The starting design was a 70-residue helical minibinder that lay with its second helix against a largely helical face of SirA, the sporulation inhibitor of replication protein from Bacilli. All structures and changes in binding described here were predicted by computation, and none was confirmed by measurement.

SirA sequence: MYDYSIYWIKQEVANHYFHKSDILYRFFEEYRYNKNRIDLRRQFLYITKSIEKDIFISILKYNLKDDVHINQNDSIIELYNNRYFISLHIEQKQLKFRSRSLQDAEEILFPILRLIHPLFFVVGHTNQKYGWISPIRFPRNIERNQVLYSCR

Starting binder sequence: MSAVERFEEALSSIIGEENLNRALFKSWMLRKDIESAKSEEDREKAIEEFREFLKALVKMIREKMRERRQ

Folding the sequences together gives this model.
Amino acid sequence: MYDYSIYWIKQEVANHYFHKSDILYRFFEEYRYNKNRIDLRRQFLYITKSIEKDIFISILKYNLKDDVHINQNDSIIELYNNRYFISLHIEQKQLKFRSRSLQDAEEILFPILRLIHPLFFVVGHTNQKYGWISPIRFPRNIERNQVLYSCR
Amino acid sequence: MSAVERFEEALSSIIGEENLNRALFKSWMLRKDIESAKSEEDREKAIEEFREFLKALVKMIREKMRERRQ
């Protein structure tokens, strides 16, 4: 099981930094280990949009595939079928999830996030995977079958 | 409260919290571009971009301070 965070990135920030996903990843990791630093918190608040928990849960439930079961206890939500499982925790400024692979998230969660907005950025805390859930079209190097996307 | 925190609060009162937070992040990102530059050409380009950012920030501060005195 791997731990991930999903951040909803402001349009202004994404417009300037989409192609700098490696540096953006380093920012979220630095903030994660230094949450007492007010200057990093100010930057984090500038970068990210707030997630309305009740609205997100409503969208999630309405758009789940027919074979996906949901078990909710307050802010902890388990989503699963015969093949895939994720454990999701909703915070104001991030979605935290645990899964065996990003494929579980791609099958259950990411399609729903894309309906909300393309500017969700994923950070894998233990496996150092990171990227955007949606591609931006480029003249080259559009990678098929990838779960996460980075421009260039 | 540290001296750095007092400066940030003072700057926020001049240019606004949103402008402060944006400036802090731009500074952080630009410093990382300089640190991660793989060639001298890329490093010099990143340093020039950082200088232009600082000039724009100083200009904003001066304009906001002039408005407060009027």
């Amino acid at each position: 099981m791997y731990d991930y965070s999903i951040y909803w990135i402001k349009q202004e920030v994404a417009n300037h930094y989409f192609h700098k996903s490696d540096i953006l990843y380093r920012f979220f990791e630095e903030y994660r280990y230094n949450k007492n630093r007010i200057d990093l918190r100010r930057q984090f608040l500038y970068i990210t949009k707030s997630i309305e928990k009740d609205i997100f849960i409503s969208i999630l439930k309405y758009n789940l595939k027919d074979d996906v079961h949901i078990n909710q206890n307050d802010s902890i939500i388990e989503l699963y079928n015969n093949r895939y499982f994720i454990s999701l925790h909703i915070e104001q400024k991030q979605l935290k999830f645990r899964s065996r692979s990003l494929q579980d998230a791609e099958e259950i969660l990411f399609p729903i996030l894309r309906l909300i907005h393309p500017l969700f950025f994923v950070v894998g805390h233990t496996n150092q995977k990171y990227g955007w859930i949606s591609p931006i079209r480029f003249p080259r190097n559009i990678e098929r079958n990838q779960v996460l996307y980075s421009c260039r | 409260m540290s001296a750095v925190e007092r400066f940030e609060e003072a700057l926020s009162s001049i240019i606004g919290e949103e402008n402060l937070n944006r400036a802090l992040f731009k500074s952080w990102m630009l410093r990382k571009d300089i640190e991660s530059a793989k060639s001298e050409e890329d490093r010099e380009k990143a340093i020039e971009e950082f200088r232009e950012f600082l000039k724009a920030l100083v200009k904003m501060i001066r304009e906001k301070m002039r408005e407060r005195r009027q």

At the centre, binder F25 sat among target Y17, F27, Q43, Y46 and I47, flanked by binder L24, W28 and M29. Salt bridges lay to either side: binder E17 and R22 paired with target R42 and E12, respectively, and binder D33 with target K20.

Trial 1 made the binder mutation K32->M, replacing a lysine that rested on target I23. The variant ranked worse than the starting design and was dropped. Methionine still touched I23, so the contacts did not explain the decline.

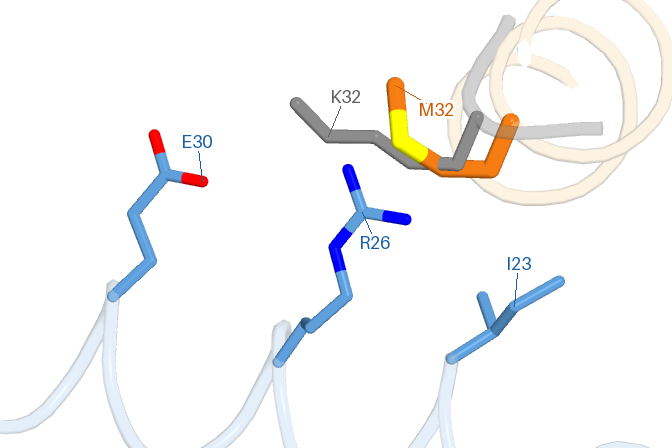
K32->M beside target I23, R26 and E30, with the old side chain gray, the new one orange and target residues blue. Dashes in these pictures mark polar contacts in a single prediction; the text goes by what most predictions agree on, which may be fewer bonds.

Trial 2 combined R22->Y/L24->D/M29->W/S36->Q. On the target, the arginine had touched E12 and Y46, the leucine D39, R42 and Q43, and the methionine Y17, K20 and I23, while the serine grazed R26. This design ranked far worse, and it could not be placed reliably. Removing a salt bridge and putting a carboxylate near target D39 were plausible causes, though neither was isolated.

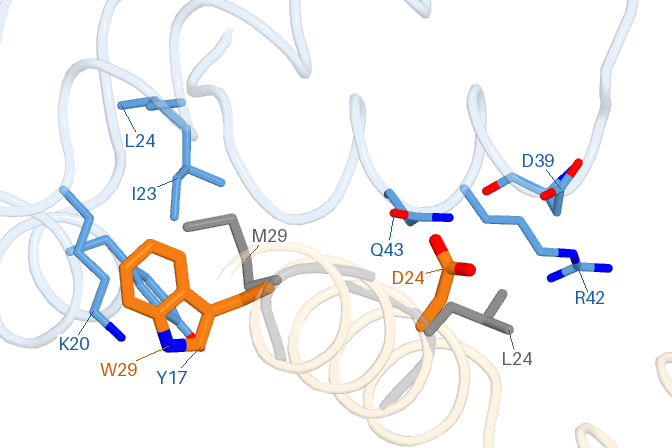
M29->W and L24->D overlaid on the earlier pose, with target Y17, K20, I23, D39, R42 and Q43.

In trial 3, E17->L/R22->P/W28->R/M29->H replaced the salt-bridge partners of target R42 and E12, the tryptophan lying across target I23, R26, F27 and E30, and its neighbouring methionine. The result ranked far worse, with no dependable binding geometry. Proline may have disrupted the contact helix, although any of the four mutations could have contributed.

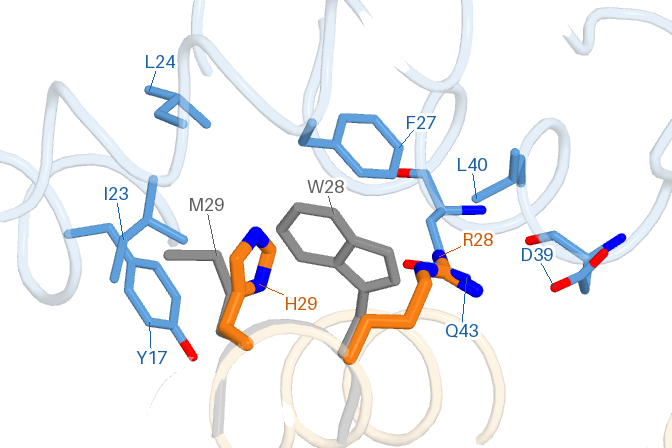
W28->R and M29->H overlaid on the earlier pose, with target Y17, I23, F27 and Q43.

Trial 4 tested N21->G/K32->M, where the asparagine had leaned on target R42 and the lysine on target I23. The pair ranked far better and became the running best. Glycine only brushed target R42, Q43 and Y46, and methionine stayed on I23, but R42 gained a salt bridge from binder E9 in the first helix and packing from binder E17. Since K32->M alone had ranked worse, the gain pointed to glycine. Although it usually destabilizes helices, its lack of a side chain probably let R42 settle against the binder.

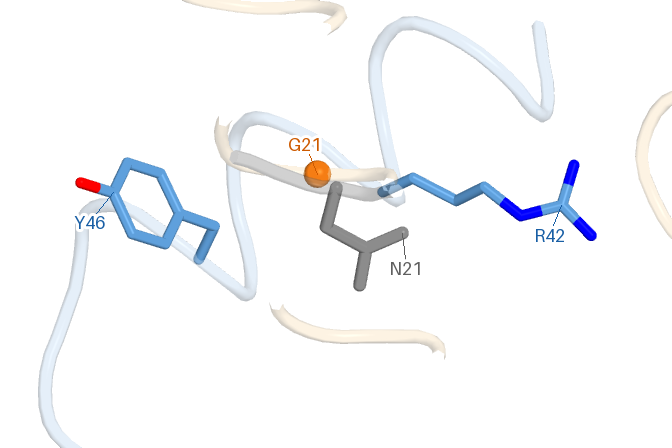
N21->G with target R42 and Y46.

Trial 5, L24->A, shortened the binder leucine that spanned target D39, R42 and Q43. Against the running best, it ranked far worse. Alanine reached only Q43, suggesting that a longer nonpolar side chain was needed to cover this stretch of target helix.

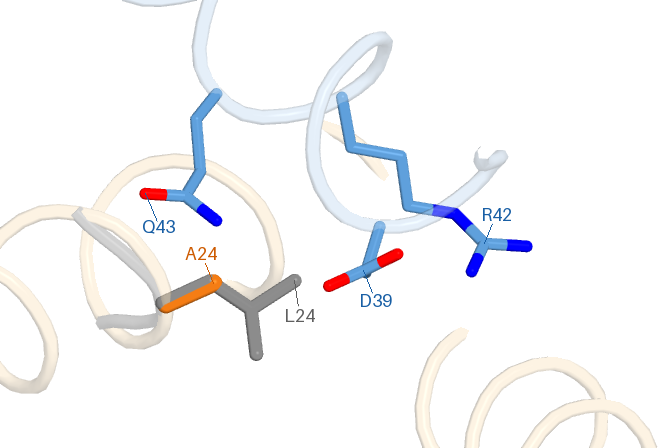
L24->A facing target D39, R42 and Q43.

Trial 6 introduced L20->R/M32->I at residues that touched target R42 and I23, respectively. It ranked far worse and gave no trustworthy placement. The new arginine may have repelled R42, and the beta-branched isoleucine may have fitted the helix poorly, but their effects could not be separated.

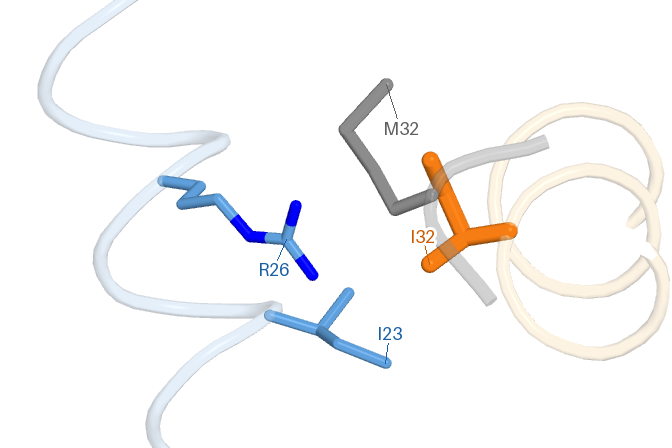
M32->I near target I23 and R26.

In trial 7, W28->M exchanged the ring system that now lay on target R26, F27 and E30 for a flexible chain. This single mutation ranked far worse, leaving the binder's position uncertain. Hydrophobicity alone was apparently insufficient here, perhaps because the site suited a flat, rigid surface.

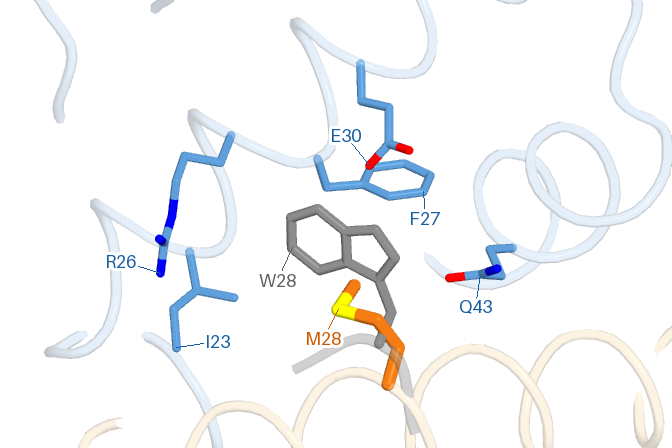
W28->M among target I23, R26, F27, E30 and Q43.

Trial 8 used E18->A to remove a binder glutamate close to the similarly charged target E12. The design ranked far worse. Alanine made only a glancing contact with target Y46. Relieving repulsion would ordinarily be expected to help, and the contacts left this result unexplained.

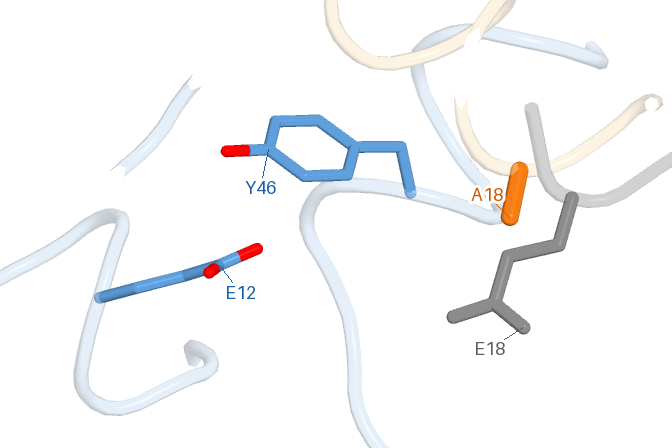
E18->A with target E12 and Y46.

Trial 9, L20->M/R22->Q, changed the leucine against target R42 and the arginine that paired with target E12 while resting on Y46. Together they ranked worse. Methionine kept R42 and glutamine kept Y46, but the E12 salt bridge vanished. Target R42 also lost a salt bridge with binder E8 and packing from binder E17, so weaker charge pairing was a likely cause.

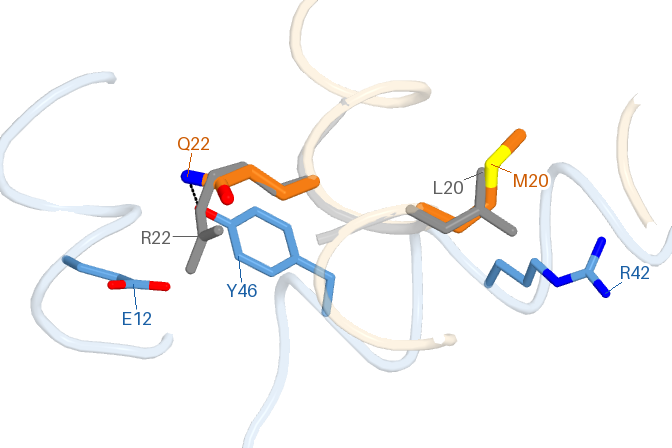
R22->Q and L20->M beside target E12, R42 and Y46.

Trial 10 made L24->M/D33->E, altering the leucine on target D39, R42 and Q43 and the aspartate paired with target K20. The ranking stayed about the same, and neither mutation was kept. Methionine preserved the leucine's contacts, and glutamate retained the salt bridge while settling against target K20 and I23, though binder M29 lost its packing with K20. Both positions seemed to tolerate similar chemistry.

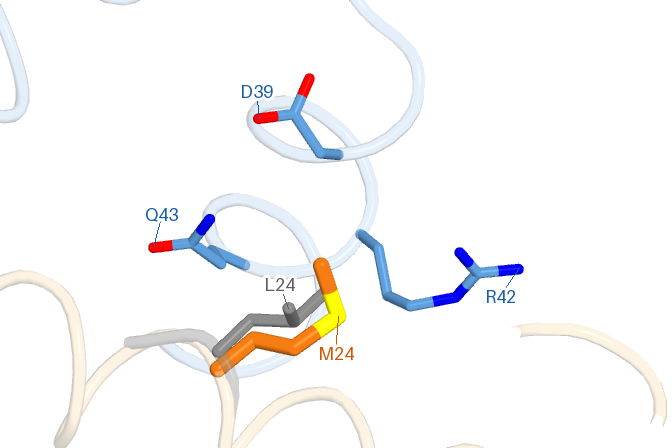
L24->M facing target D39, R42 and Q43.

In trial 11, W28->F put a smaller aromatic residue in place of the tryptophan on target R26, F27 and E30. It ranked roughly level with the running best, which kept its tryptophan. Phenylalanine lay against target I23 and F27. Set beside the methionine result, this suggested that a ring next to F27 mattered more than the full bulk of tryptophan.

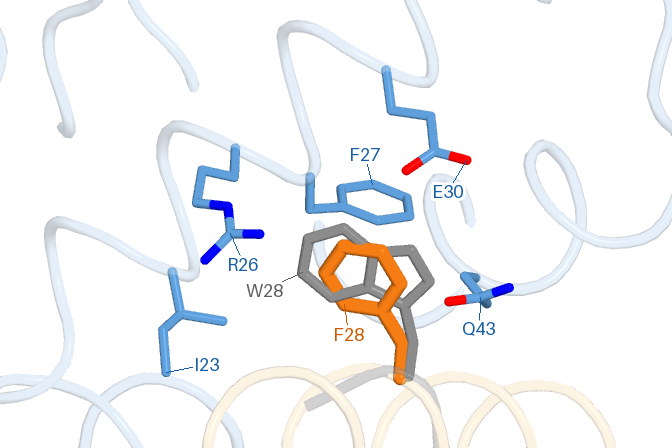
W28->F among target I23, R26, F27, E30 and Q43.

Trial 12 combined E9->S/E17->Y/G21->A/R22->K. Both glutamates had formed salt bridges with target R42, the glycine had skimmed target R42, Q43 and Y46, and the arginine had engaged target E12 and Y46. The combination ranked far worse. Lysine kept the arginine's contacts, alanine touched Y46 and tyrosine lay on R42, but serine had no lasting partner and binder L24 lost R42. Removing two acidic partners of R42 was a plausible cause, possibly compounded by the added methyl group at binder position 21.

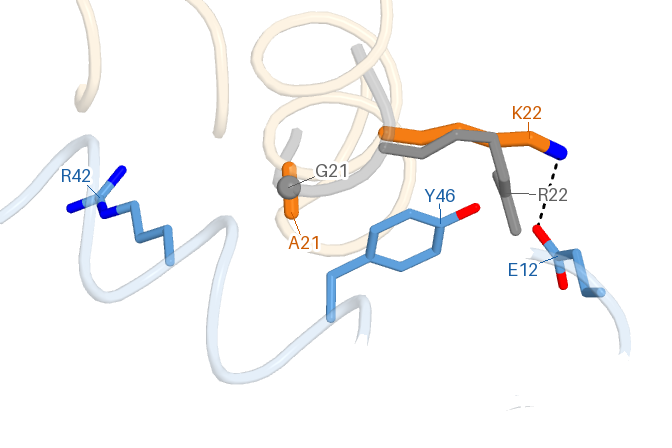
R22->K and G21->A with target E12, R42 and Y46.

Trial 13, F25->I/D33->Y, replaced the central ring, now enclosed by target Y17, L24, F27, Q43, Y46 and I47, and the acidic partner of target K20. It ranked far worse, and no convincing complex emerged. Isoleucine probably filled the aromatic pocket poorly, although losing the charge opposite K20 could also have mattered.

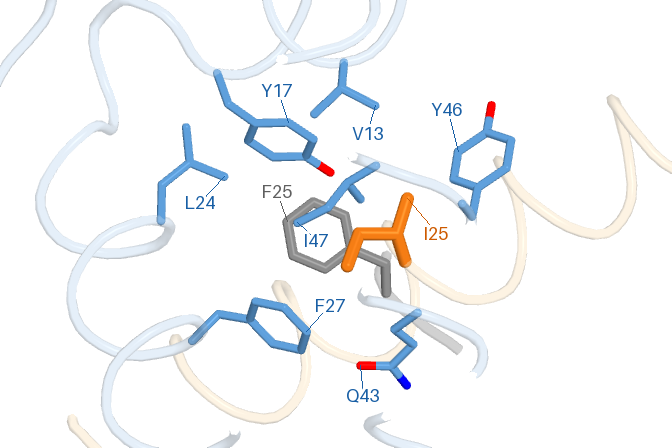
F25->I surrounded by target V13, Y17, L24, F27, Q43, Y46 and I47.

Trial 14 introduced E5->M/E8->Q/G21->I/F25->I. Binder E5 had grazed target I38, binder E8 had paired with target R42, the glycine had lain close to target R42, Q43 and Y46, and the phenylalanine had occupied the central pocket. This set ranked far worse and could not be positioned with confidence. Crowding at position 21 and loss of the ring at 25 were reasonable suspects, but neither was tested alone.

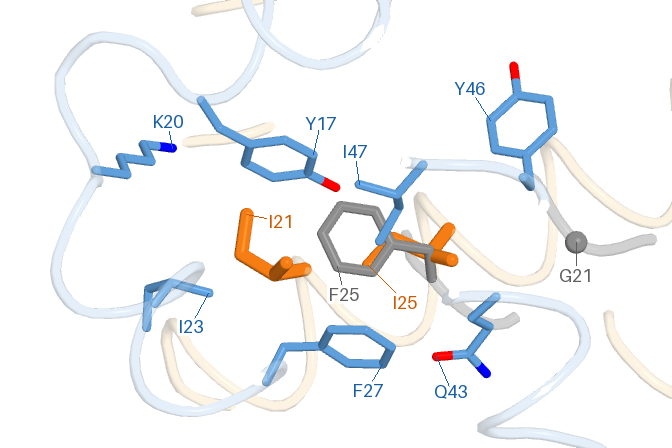
F25->I and G21->I with target Y17, F27, Q43, Y46 and I47.

In trial 15, S36->D changed a serine on the second helix that had no persistent target contact. The variant ranked better and took over as the running best. Aspartate formed a salt bridge with target R26, which presumably extended the interface enough to outweigh the nearby negative charge of target D22.

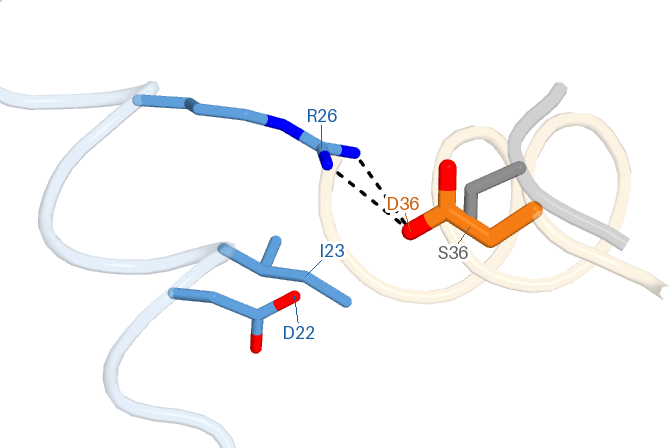
S36->D near target D22, I23 and R26.

Trial 16 applied E8->L/E9->N/W28->H/M65->A. The glutamates had both paired with target R42, the tryptophan had covered target R26, F27 and E30, and the methionine, in the third helix, had no stable target contact. The design ranked better, and all four mutations were carried forward.

Leucine now lay on target I38, D39 and R42, and asparagine hydrogen-bonded to R42. Histidine rested against target F27 and Q43 and hydrogen-bonded to target E30 and Q43, while alanine remained off the interface. Binder E18, M29 and M32 gained packing with target Y46, F27 and R26, respectively, whereas binder E17 lost packing with R42, and binder L24 with D39 and R42. A ring able to form hydrogen bonds and broader coverage by the first helix may both have helped, but no single mutation could be credited.

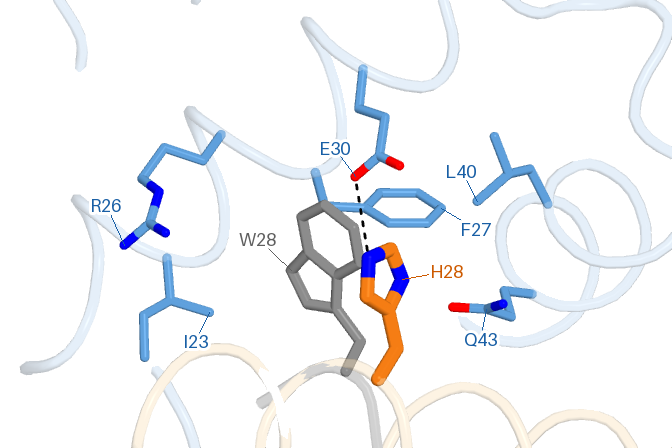
W28->H among target I23, R26, F27, E30, L40 and Q43.

Trial 17 tested E18->H/K26->Q. The glutamate, still near target E12, by now paired with target K10 and touched Y46, while the lysine only brushed target Y17. The pair ranked about the same and was not adopted. Histidine kept Y46 and hydrogen-bonded to E12, and glutamine remained marginal at Y17. The more favorable contact with E12 may have offset the lost K10 salt bridge.

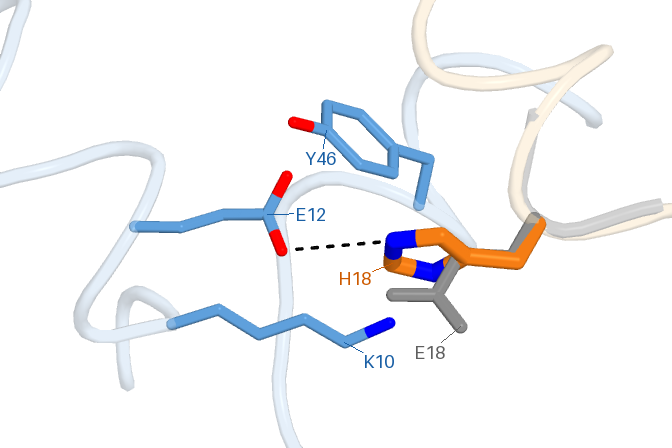
E18->H beside target K10, E12 and Y46.

The best design overall came from trial 16. It carried E8->L/E9->N/N21->G/W28->H/K32->M/S36->D/M65->A, ranked far better than the start, and had a confidently predicted interface.

Final binder sequence: MSAVERFLNALSSIIGEENLGRALFKSHMLRMDIEDAKSEEDREKAIEEFREFLKALVKMIREKARERRQ

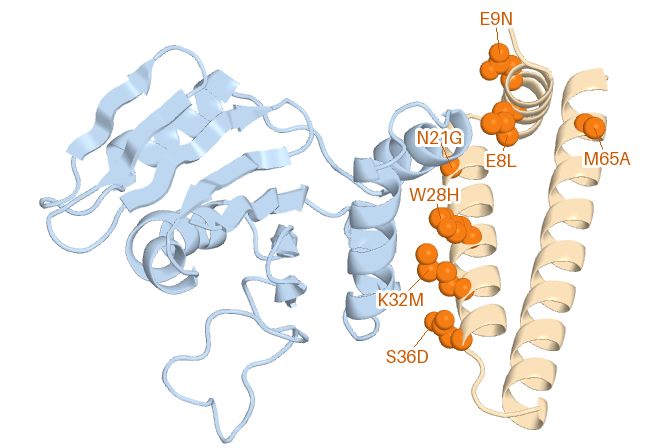
The whole final complex, with SirA pale blue, the binder pale orange and side chains that differ from the start as orange spheres.

The predictions favored a binder with two rings at its centre: phenylalanine at 25, in the pocket formed by target Y17, F27, Q43, Y46 and I47, and tryptophan, phenylalanine or histidine at 28, against target F27. Around them they favored glycine at binder position 21 and a long nonpolar side chain at 24, with methionine retained at 29. Target R42 was best accommodated by binder E17 and L20 together with L8 and N9 from the first helix. At the edges, the preferred pattern was a positive residue at binder position 22 for target E12, acids at 33 and 36 for target K20 and R26, and glutamate or histidine at 18.

The clearest things to avoid for predicted binding were alanine at binder positions 18 or 24 and methionine at 28. With less certainty, because they came only in combinations, the predictions also disfavored bulk at 21, proline at 22, isoleucine at 25, and charges at 20 or 24 that matched those of target R42 or D39, respectively.